# Mutating a minibinder against an Ideonella DUF779 protein

The target is a DUF779 domain-containing protein from Ideonella.

Target sequence: MTDVPRVVATEAARALLARLRAKHGEILIYQSHGCCDGSTPMAFKPTELNLGKDDLRYGEIDGTPLWMGRTQVDYTIGTQLILDVGQGSLGTFSLEDGEGQHFKTTSRAWTDQEFAWLRANPLE

Starting binder sequence: SAFNPKSKEEREELKQILIREFRRELGENLPEAGAGRGARVVLEAVDAGEPTAEQMVARLREFFPSMPEDKLETIRRILRRLQ

A model of the two together, with the target as the first chain:
Amino acid sequence: MTDVPRVVATEAARALLARLRAKHGEILIYQSHGCCDGSTPMAFKPTELNLGKDDLRYGEIDGTPLWMGRTQVDYTIGTQLILDVGQGSLGTFSLEDGEGQHFKTTSRAWTDQEFAWLRANPLE
Amino acid sequence: SAFNPKSKEEREELKQILIREFRRELGENLPEAGAGRGARVVLEAVDAGEPTAEQMVARLREFFPSMPEDKLETIRRILRRLQ
Repeated sequence: MTDVPRVVATEAARALLARLRAKHGEILIYQSHGCCDGSTPMAFKPTELNLGKDDLRYGEIDGTPLWMGRTQVDYTIGTQLILDVGQGSLGTFSLEDGEGQHFKTTSRAWTDQEFAWLRANPLE
Repeated sequence: SAFNPKSKEEREELKQILIREFRRELGENLPEAGAGRGARVVLEAVDAGEPTAEQMVARLREFFPSMPEDKLETIRRILRRLQ
């Protein structure tokens, strides 16, 4: 069984991340918390966030790390997180907001084989 | 007016005030880093001698060209309260 990625991205999301890296250099994605407000992944420069012990590196897309708060991991770990792009600014002040686009997520249920791998390979 | 900081310390305090106000009024779990980017754009306007709410909003439009108008209006109200 090859590694099972906890987060993947559509071609559109990978293209947006590539543009952001080209324009801004090193970036990261922060998945904001809030299961009930439609949590929004947002891109920032690493120097723009104070990541601490309550944050976890959840995965990566083309070398761009995705971080989230530890409390949000419990809502997220049961499915594969799929990073996608929507058109239009959400007024979040994030790097993609400057491109007039926003990130969004969808999810996919794990297969039994994938779930077995993930259980054997925990995030921490 | 809050938009005339006389020291590095006052400028940082103004930044933190802006971050708090943006997070309170723009809602939607806006992270501190996002509010920080917005605040930095406002402070750049102040540094450039452009301290009116309208000038600050104009600079925000330049950095965030598709920002929703209702959010810009909320930001304008915040900035006017601090003037």

Every structure and every effect on binding here is a computed prediction, not a measurement.

## Variant 1

Q: If built, would a binder with G38A + S66A outbind the starting design?

A: Most likely, the prediction says, so it becomes the working design. In helix 2, G38 only grazes target F93, whereas alanine's methyl group rests against it, although binder F22 and L26 lose their packing there. Loop position 66 skims target S89 and G100 before and after. This pair alone cannot apportion the credit.

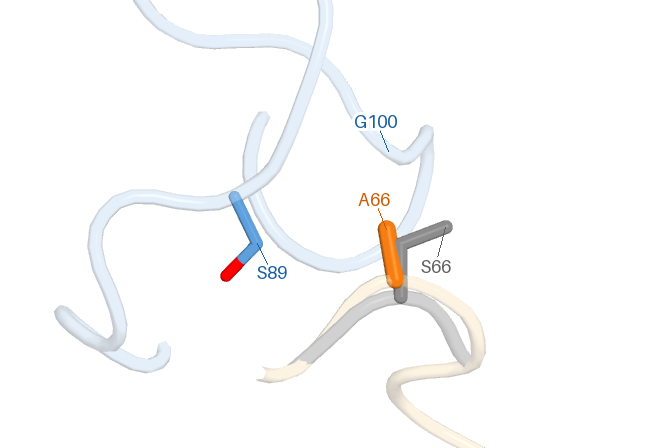
S66A near target S89 and G100, with the old side chain gray, the new one orange and target residues blue. The close-ups each come from a single predicted structure, whose polar contacts are dashed; the discussion ignores those that don't recur across predictions.

## Variant 2

Q: Is A38I + D70K worth synthesizing for tighter binding?

A: No, it is predicted to bind far worse, and it cannot be placed reliably on the target. A38 lies against target F93, where branched isoleucine may not fit. D70, in helix 4, has no steady target contact, but reversing its charge could also matter.

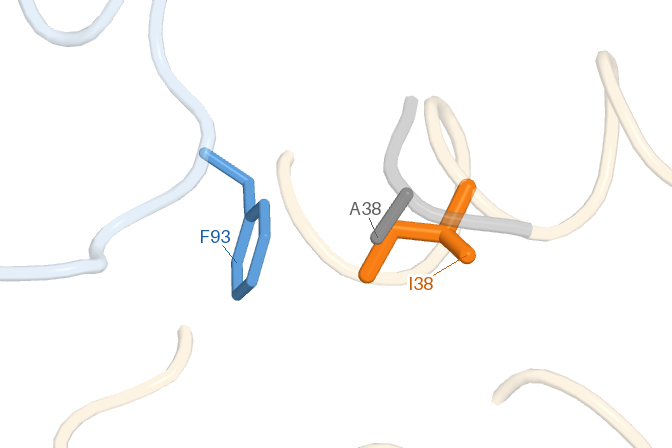
A38I beside target F93.

## Variant 3

Q: Is L26F + A33H an upgrade?

A: No, it is a large predicted downgrade, with no trustworthy bound structure. A33, in helix 2, nestles against target F44, E48 and L49, while L26, in helix 1, brushes target F93. Either new ring could crowd the interface.

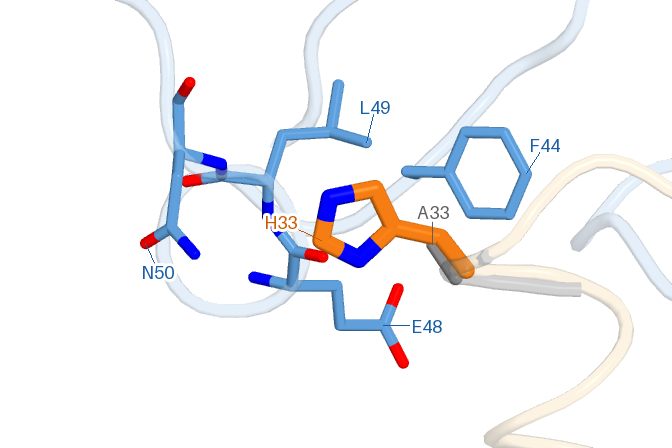
A33H overlaid on the working design's pose, with target F44, E48, L49 and N50.

## Variant 4

Q: Does A33I + R40H lose affinity for the target?

A: Yes, predicted affinity drops sharply, and the binder's placement becomes uncertain. Isoleucine adds bulk where A33 meets target F44, E48 and L49. Histidine, shorter and mostly neutral, probably cannot keep the salt bridge from R40 in helix 2 to target E48. Either could explain the loss.

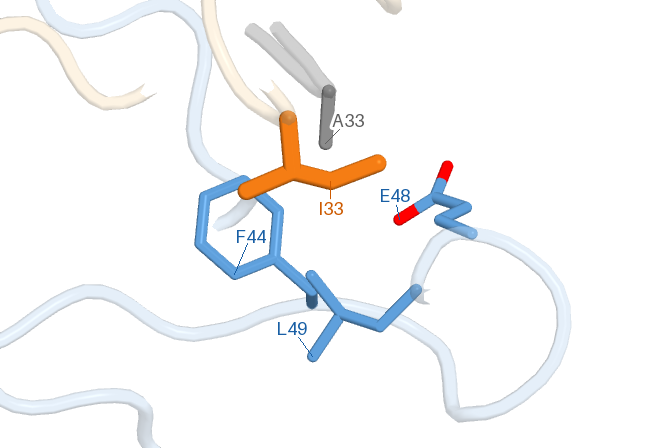
A33I beside target F44, E48 and L49.

## Variant 5

Q: True or false: with A66R + P68K, the binder binds less well than the working design.

A: True, by a wide predicted margin, and no dependable complex emerges. Both loop residues touch the target only lightly, A66 at S89 and G100, and P68 at S89 and G91. Those contacts explain little, though losing proline's rigidity or adding two long cations might disturb the loop.

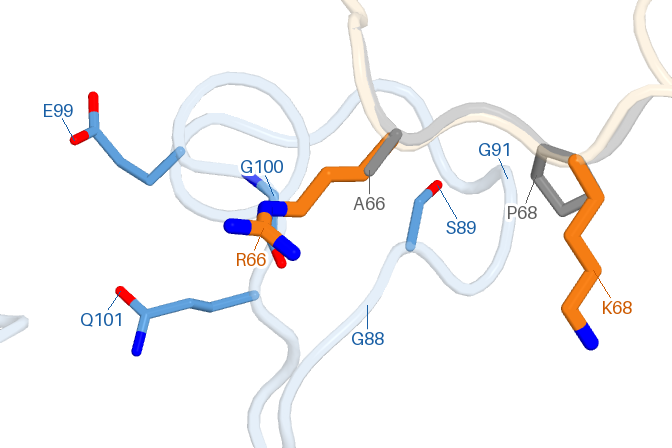
A66R + P68K overlaid on the working design's pose, near target residues including S89, G91 and G100.

## Variant 6

Q: Assuming I75N were built, would it beat the working design?

A: Probably not; it is predicted to fall far short, with no clear binding position. I75, in helix 4, presses against target F93. A polar amide is likely a poor replacement for hydrocarbon beside that ring.

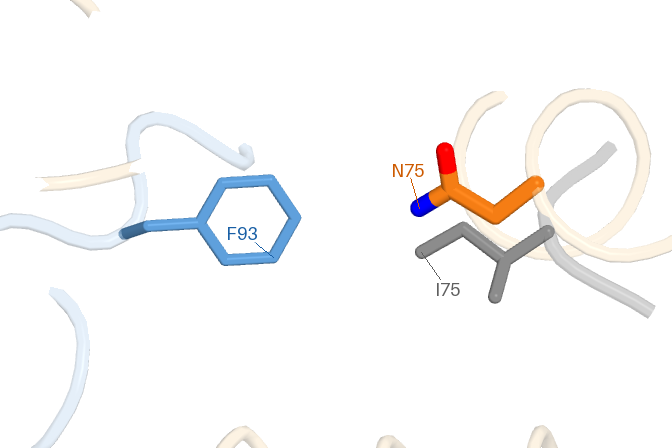
I75N beside target F93.

## Variant 7

Q: If the goal is tighter binding, is I75A worth making?

A: No, it is expected to bind worse. Alanine loses the contact with target F93. Binder L26 now reaches that ring and R37 hydrogen-bonds to the backbone of target S94, apparently without compensating. Shrinking position 75 seems less costly than making it polar.

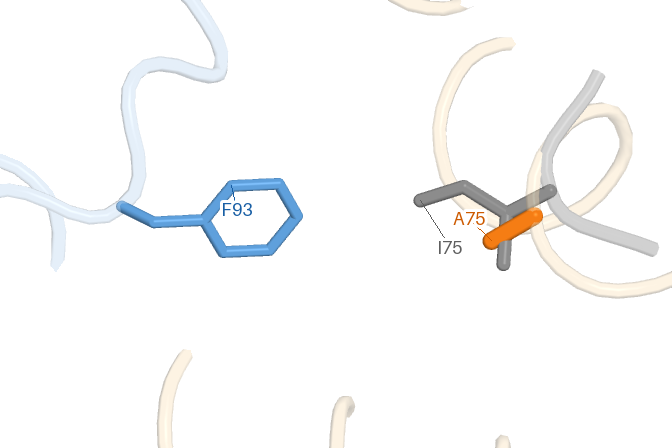
I75A beside target F93.

## Variant 8

Q: Does R37L + A38Q count as an upgrade?

A: No, it is a computed downgrade. R37, in helix 2, forms a salt bridge with target E48 and a hydrogen bond to the target's F93 backbone. Leucine's side chain can do neither, and meets target Y30, M42 and F44 as the binder sits differently. Q38 merely skims target G91, T92 and F93, so both positions give up interactions.

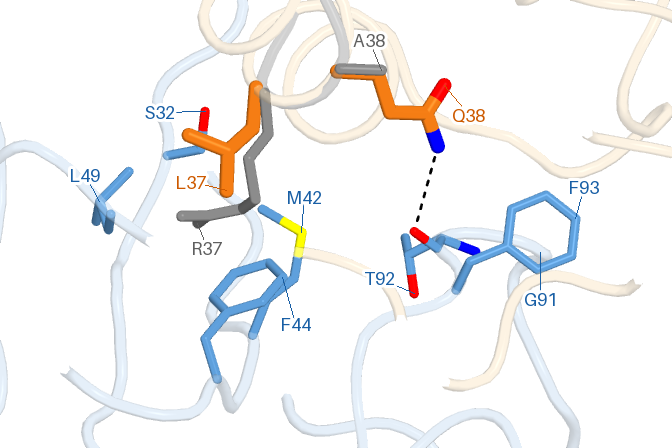
R37L + A38Q with the earlier binder overlaid on the new pose, near target residues including M42, F44 and F93.

## Variant 9

Q: Does F63Q cost the binder affinity?

A: No, it gains predicted affinity, and the mutation joins the working design. Position 63, in helix 3, makes only glancing contact with target G98 either way, so the contacts do not explain the gain.

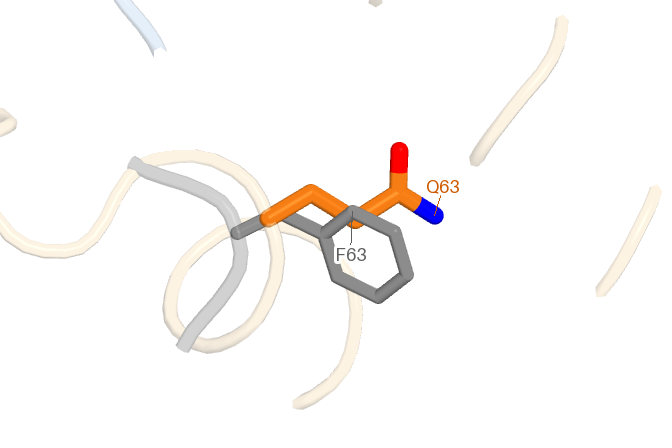
F63Q, with no target residue close enough to be drawn.

## Variant 10

Q: True or false: R37E + P68R weakens binding relative to the working design.

A: True; modelled binding is far weaker, and the docking is unresolved. R37 lies along target F44, E48 and L95 and bonds to the F93 backbone. Glutamate would presumably repel target E48, arginine's salt-bridge partner. P68 only grazes target S89, but replacing it may alter the loop.

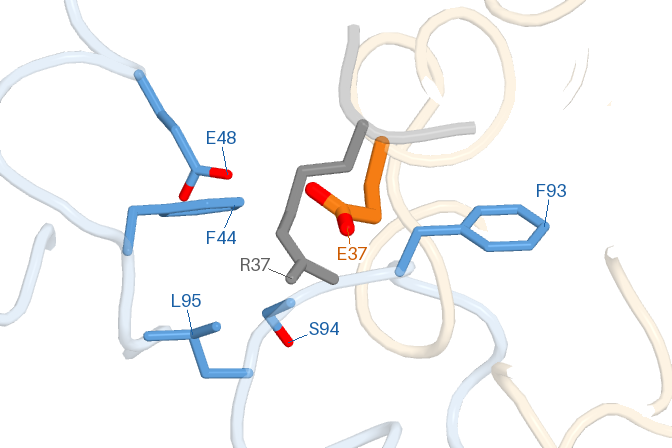
R37E overlaid on the working design's pose, with target F44, E48, F93, S94 and L95.

## Variant 11

Q: Would R40L + F64Q, once built, outbind the working design?

A: Probably not; the prediction is much worse and offers no reliable bound arrangement. Leucine cannot make R40's salt bridge to target E48, and glutamine removes the ring that loop residue F64 sets against target F93, D97 and G98. The two effects cannot be separated here.

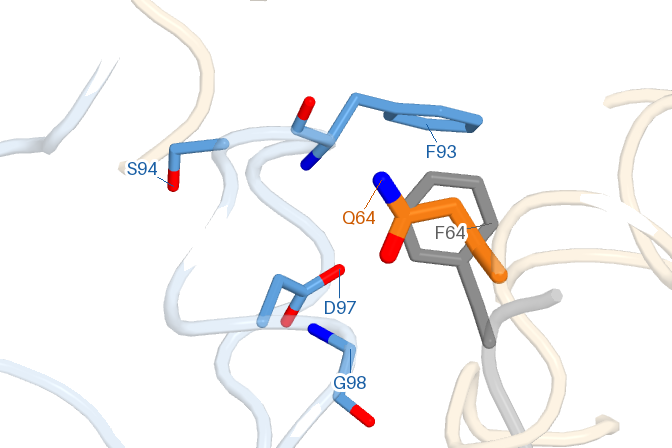
F64Q beside target F93, S94, D97 and G98.

## Variant 12

Q: Is G36E + K71D worth synthesizing to tighten binding?

A: No, expected binding is far poorer, with the binder's position in doubt. G36, in helix 2, has no steady target partner, while K71, in helix 4, leans on target G91. Two new carboxylates may suit this site badly, since the target already presents E48 and D97.

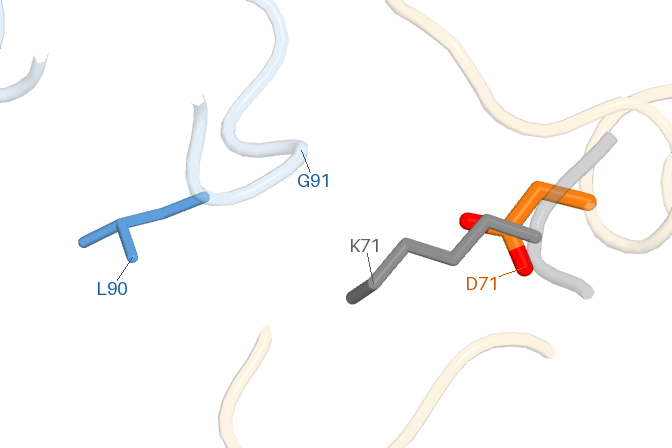
K71D beside target L90 and G91.

## Variant 13

Q: Is R37Q + R40L an upgrade?

A: No, it is a steep predicted downgrade, leaving no credible complex. Both arginines form salt bridges with target E48, and neither replacement is charged. Together with the earlier variants at these positions, this suggests that positive charge facing target E48 matters.

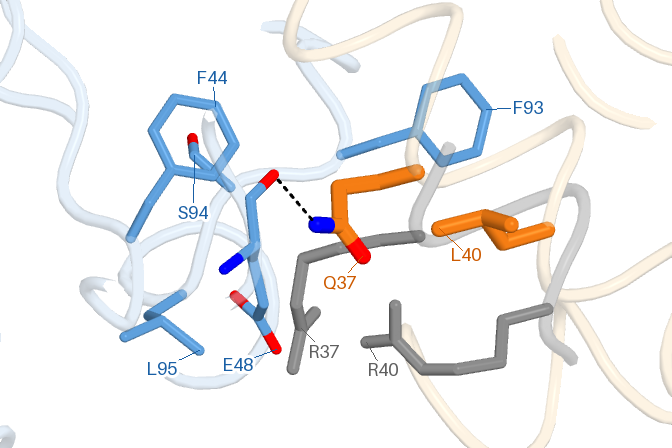
R37Q + R40L with target F44, E48, F93, S94 and L95.

## Variant 14

Q: Does A66S lose affinity for the target?

A: Yes, computed affinity falls. The restored serine brushes target S89 and G100 just as alanine does, but binder F64 loses its contact with target G98. This reversal isolates part of variant 1 and supports keeping alanine, which may help position the loop.

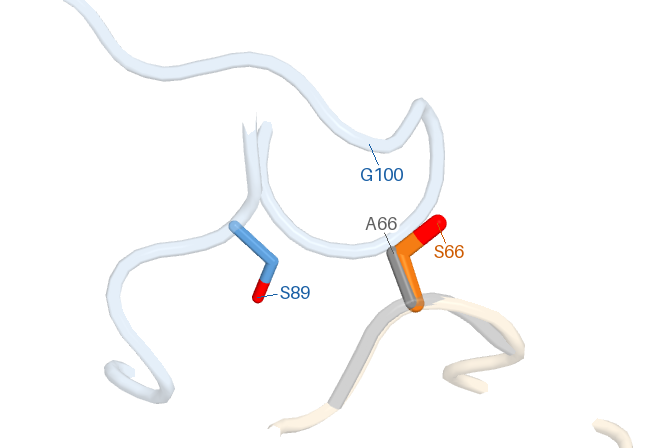
A66S near target S89 and G100.

## Variant 15

Q: True or false: with M67V, the binder no longer matches the working design.

A: True, it is predicted to bind far less well. Valine keeps this loop position's contacts with target G91 and F93, and binder K71 gains a hydrogen bond to the G91 backbone. However, binder F64 loses its packing against target D97 and G98. The shorter, branched side chain may reshape the loop.

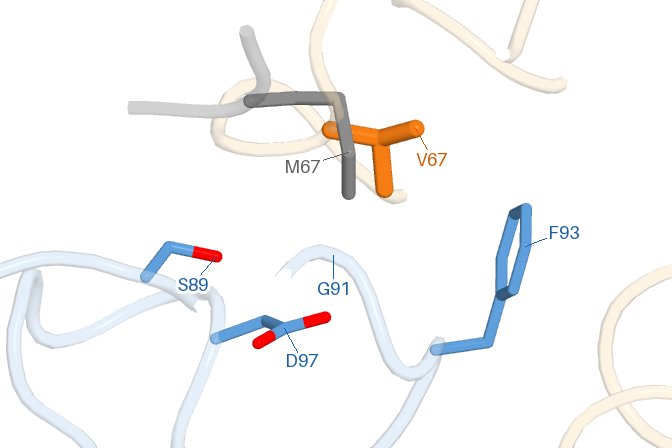
M67V with target S89, G91, F93 and D97.

## Variant 16

Q: Assuming K6S + F64Y were built, would it beat the working design?

A: Most likely, by a large predicted margin, and both mutations are kept. Tyrosine retains the ring contacts with target F93, D97 and G98 and adds a hydrogen bond to the F93 backbone, presumably through its hydroxyl. Loop position 6 has no steady target contact before or after. The new bond is a plausible explanation, but neither mutation is tested alone.

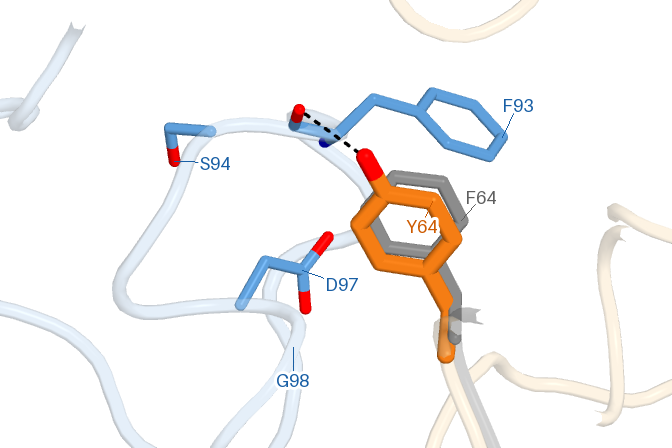
F64Y beside target F93, S94, D97 and G98.

## Variant 17

Q: Does A33K give up affinity?

A: Yes, the predicted loss is large. Lysine keeps alanine's contacts with target F44 and L49 and reaches Y30. Binder L30 and P31 gain contacts with target F93 and T92, respectively. But binder R37 loses its hydrogen bond to target F93 and its contact with L95, while R40 trades its salt bridge with target E48 for a hydrogen bond to the T47 backbone. Extra bulk or charge probably displaces both arginines.

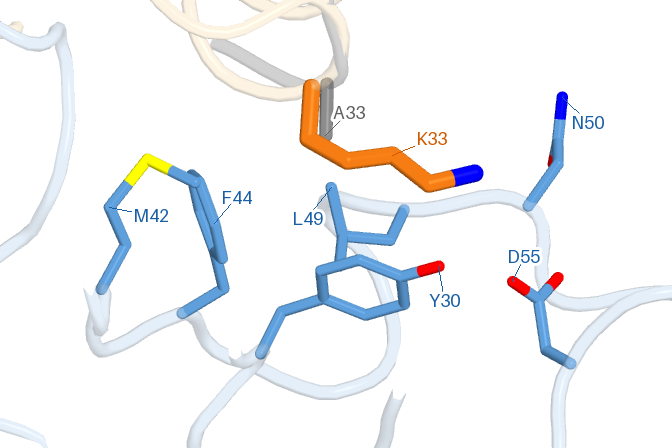
A33K with the earlier binder overlaid on the new pose, near target residues including Y30, F44 and L49.

## What this target wants from a binder

The best design is variant 16, which carries K6S + G38A + F63Q + F64Y + S66A and is predicted to bind far better than the start.

Final binder sequence: SAFNPSSKEEREELKQILIREFRRELGENLPEAGAGRAARVVLEAVDAGEPTAEQMVARLREQYPAMPEDKLETIRRILRRLQ

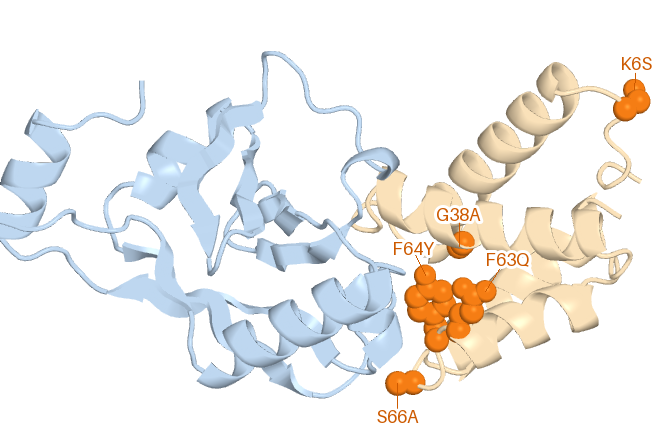
The final complex, with the target pale blue, the binder pale orange and side chains that differ from the start as orange spheres.

The predictions favor surrounding target F93 with closely fitting binder side chains: small A38, aromatic Y64, long and flexible M67, and bulky, nonpolar I75. Binder R37 and Y64 also hydrogen-bond to its backbone. Nearby, they favor arginines at binder positions 37 and 40 to pair with target E48, and a small residue at 33 against target F44 and L49. At the binder's rim, A66 is preferred to serine and Q63 to phenylalanine.

Single mutations argue against lysine at 33, valine at 67, and a small or polar residue at 75. Paired mutations give less specific warnings against bulk at 33 or 38, removing either arginine or the ring at 64, replacing P68 with a cation, and adding acidic residues at 36 and 71.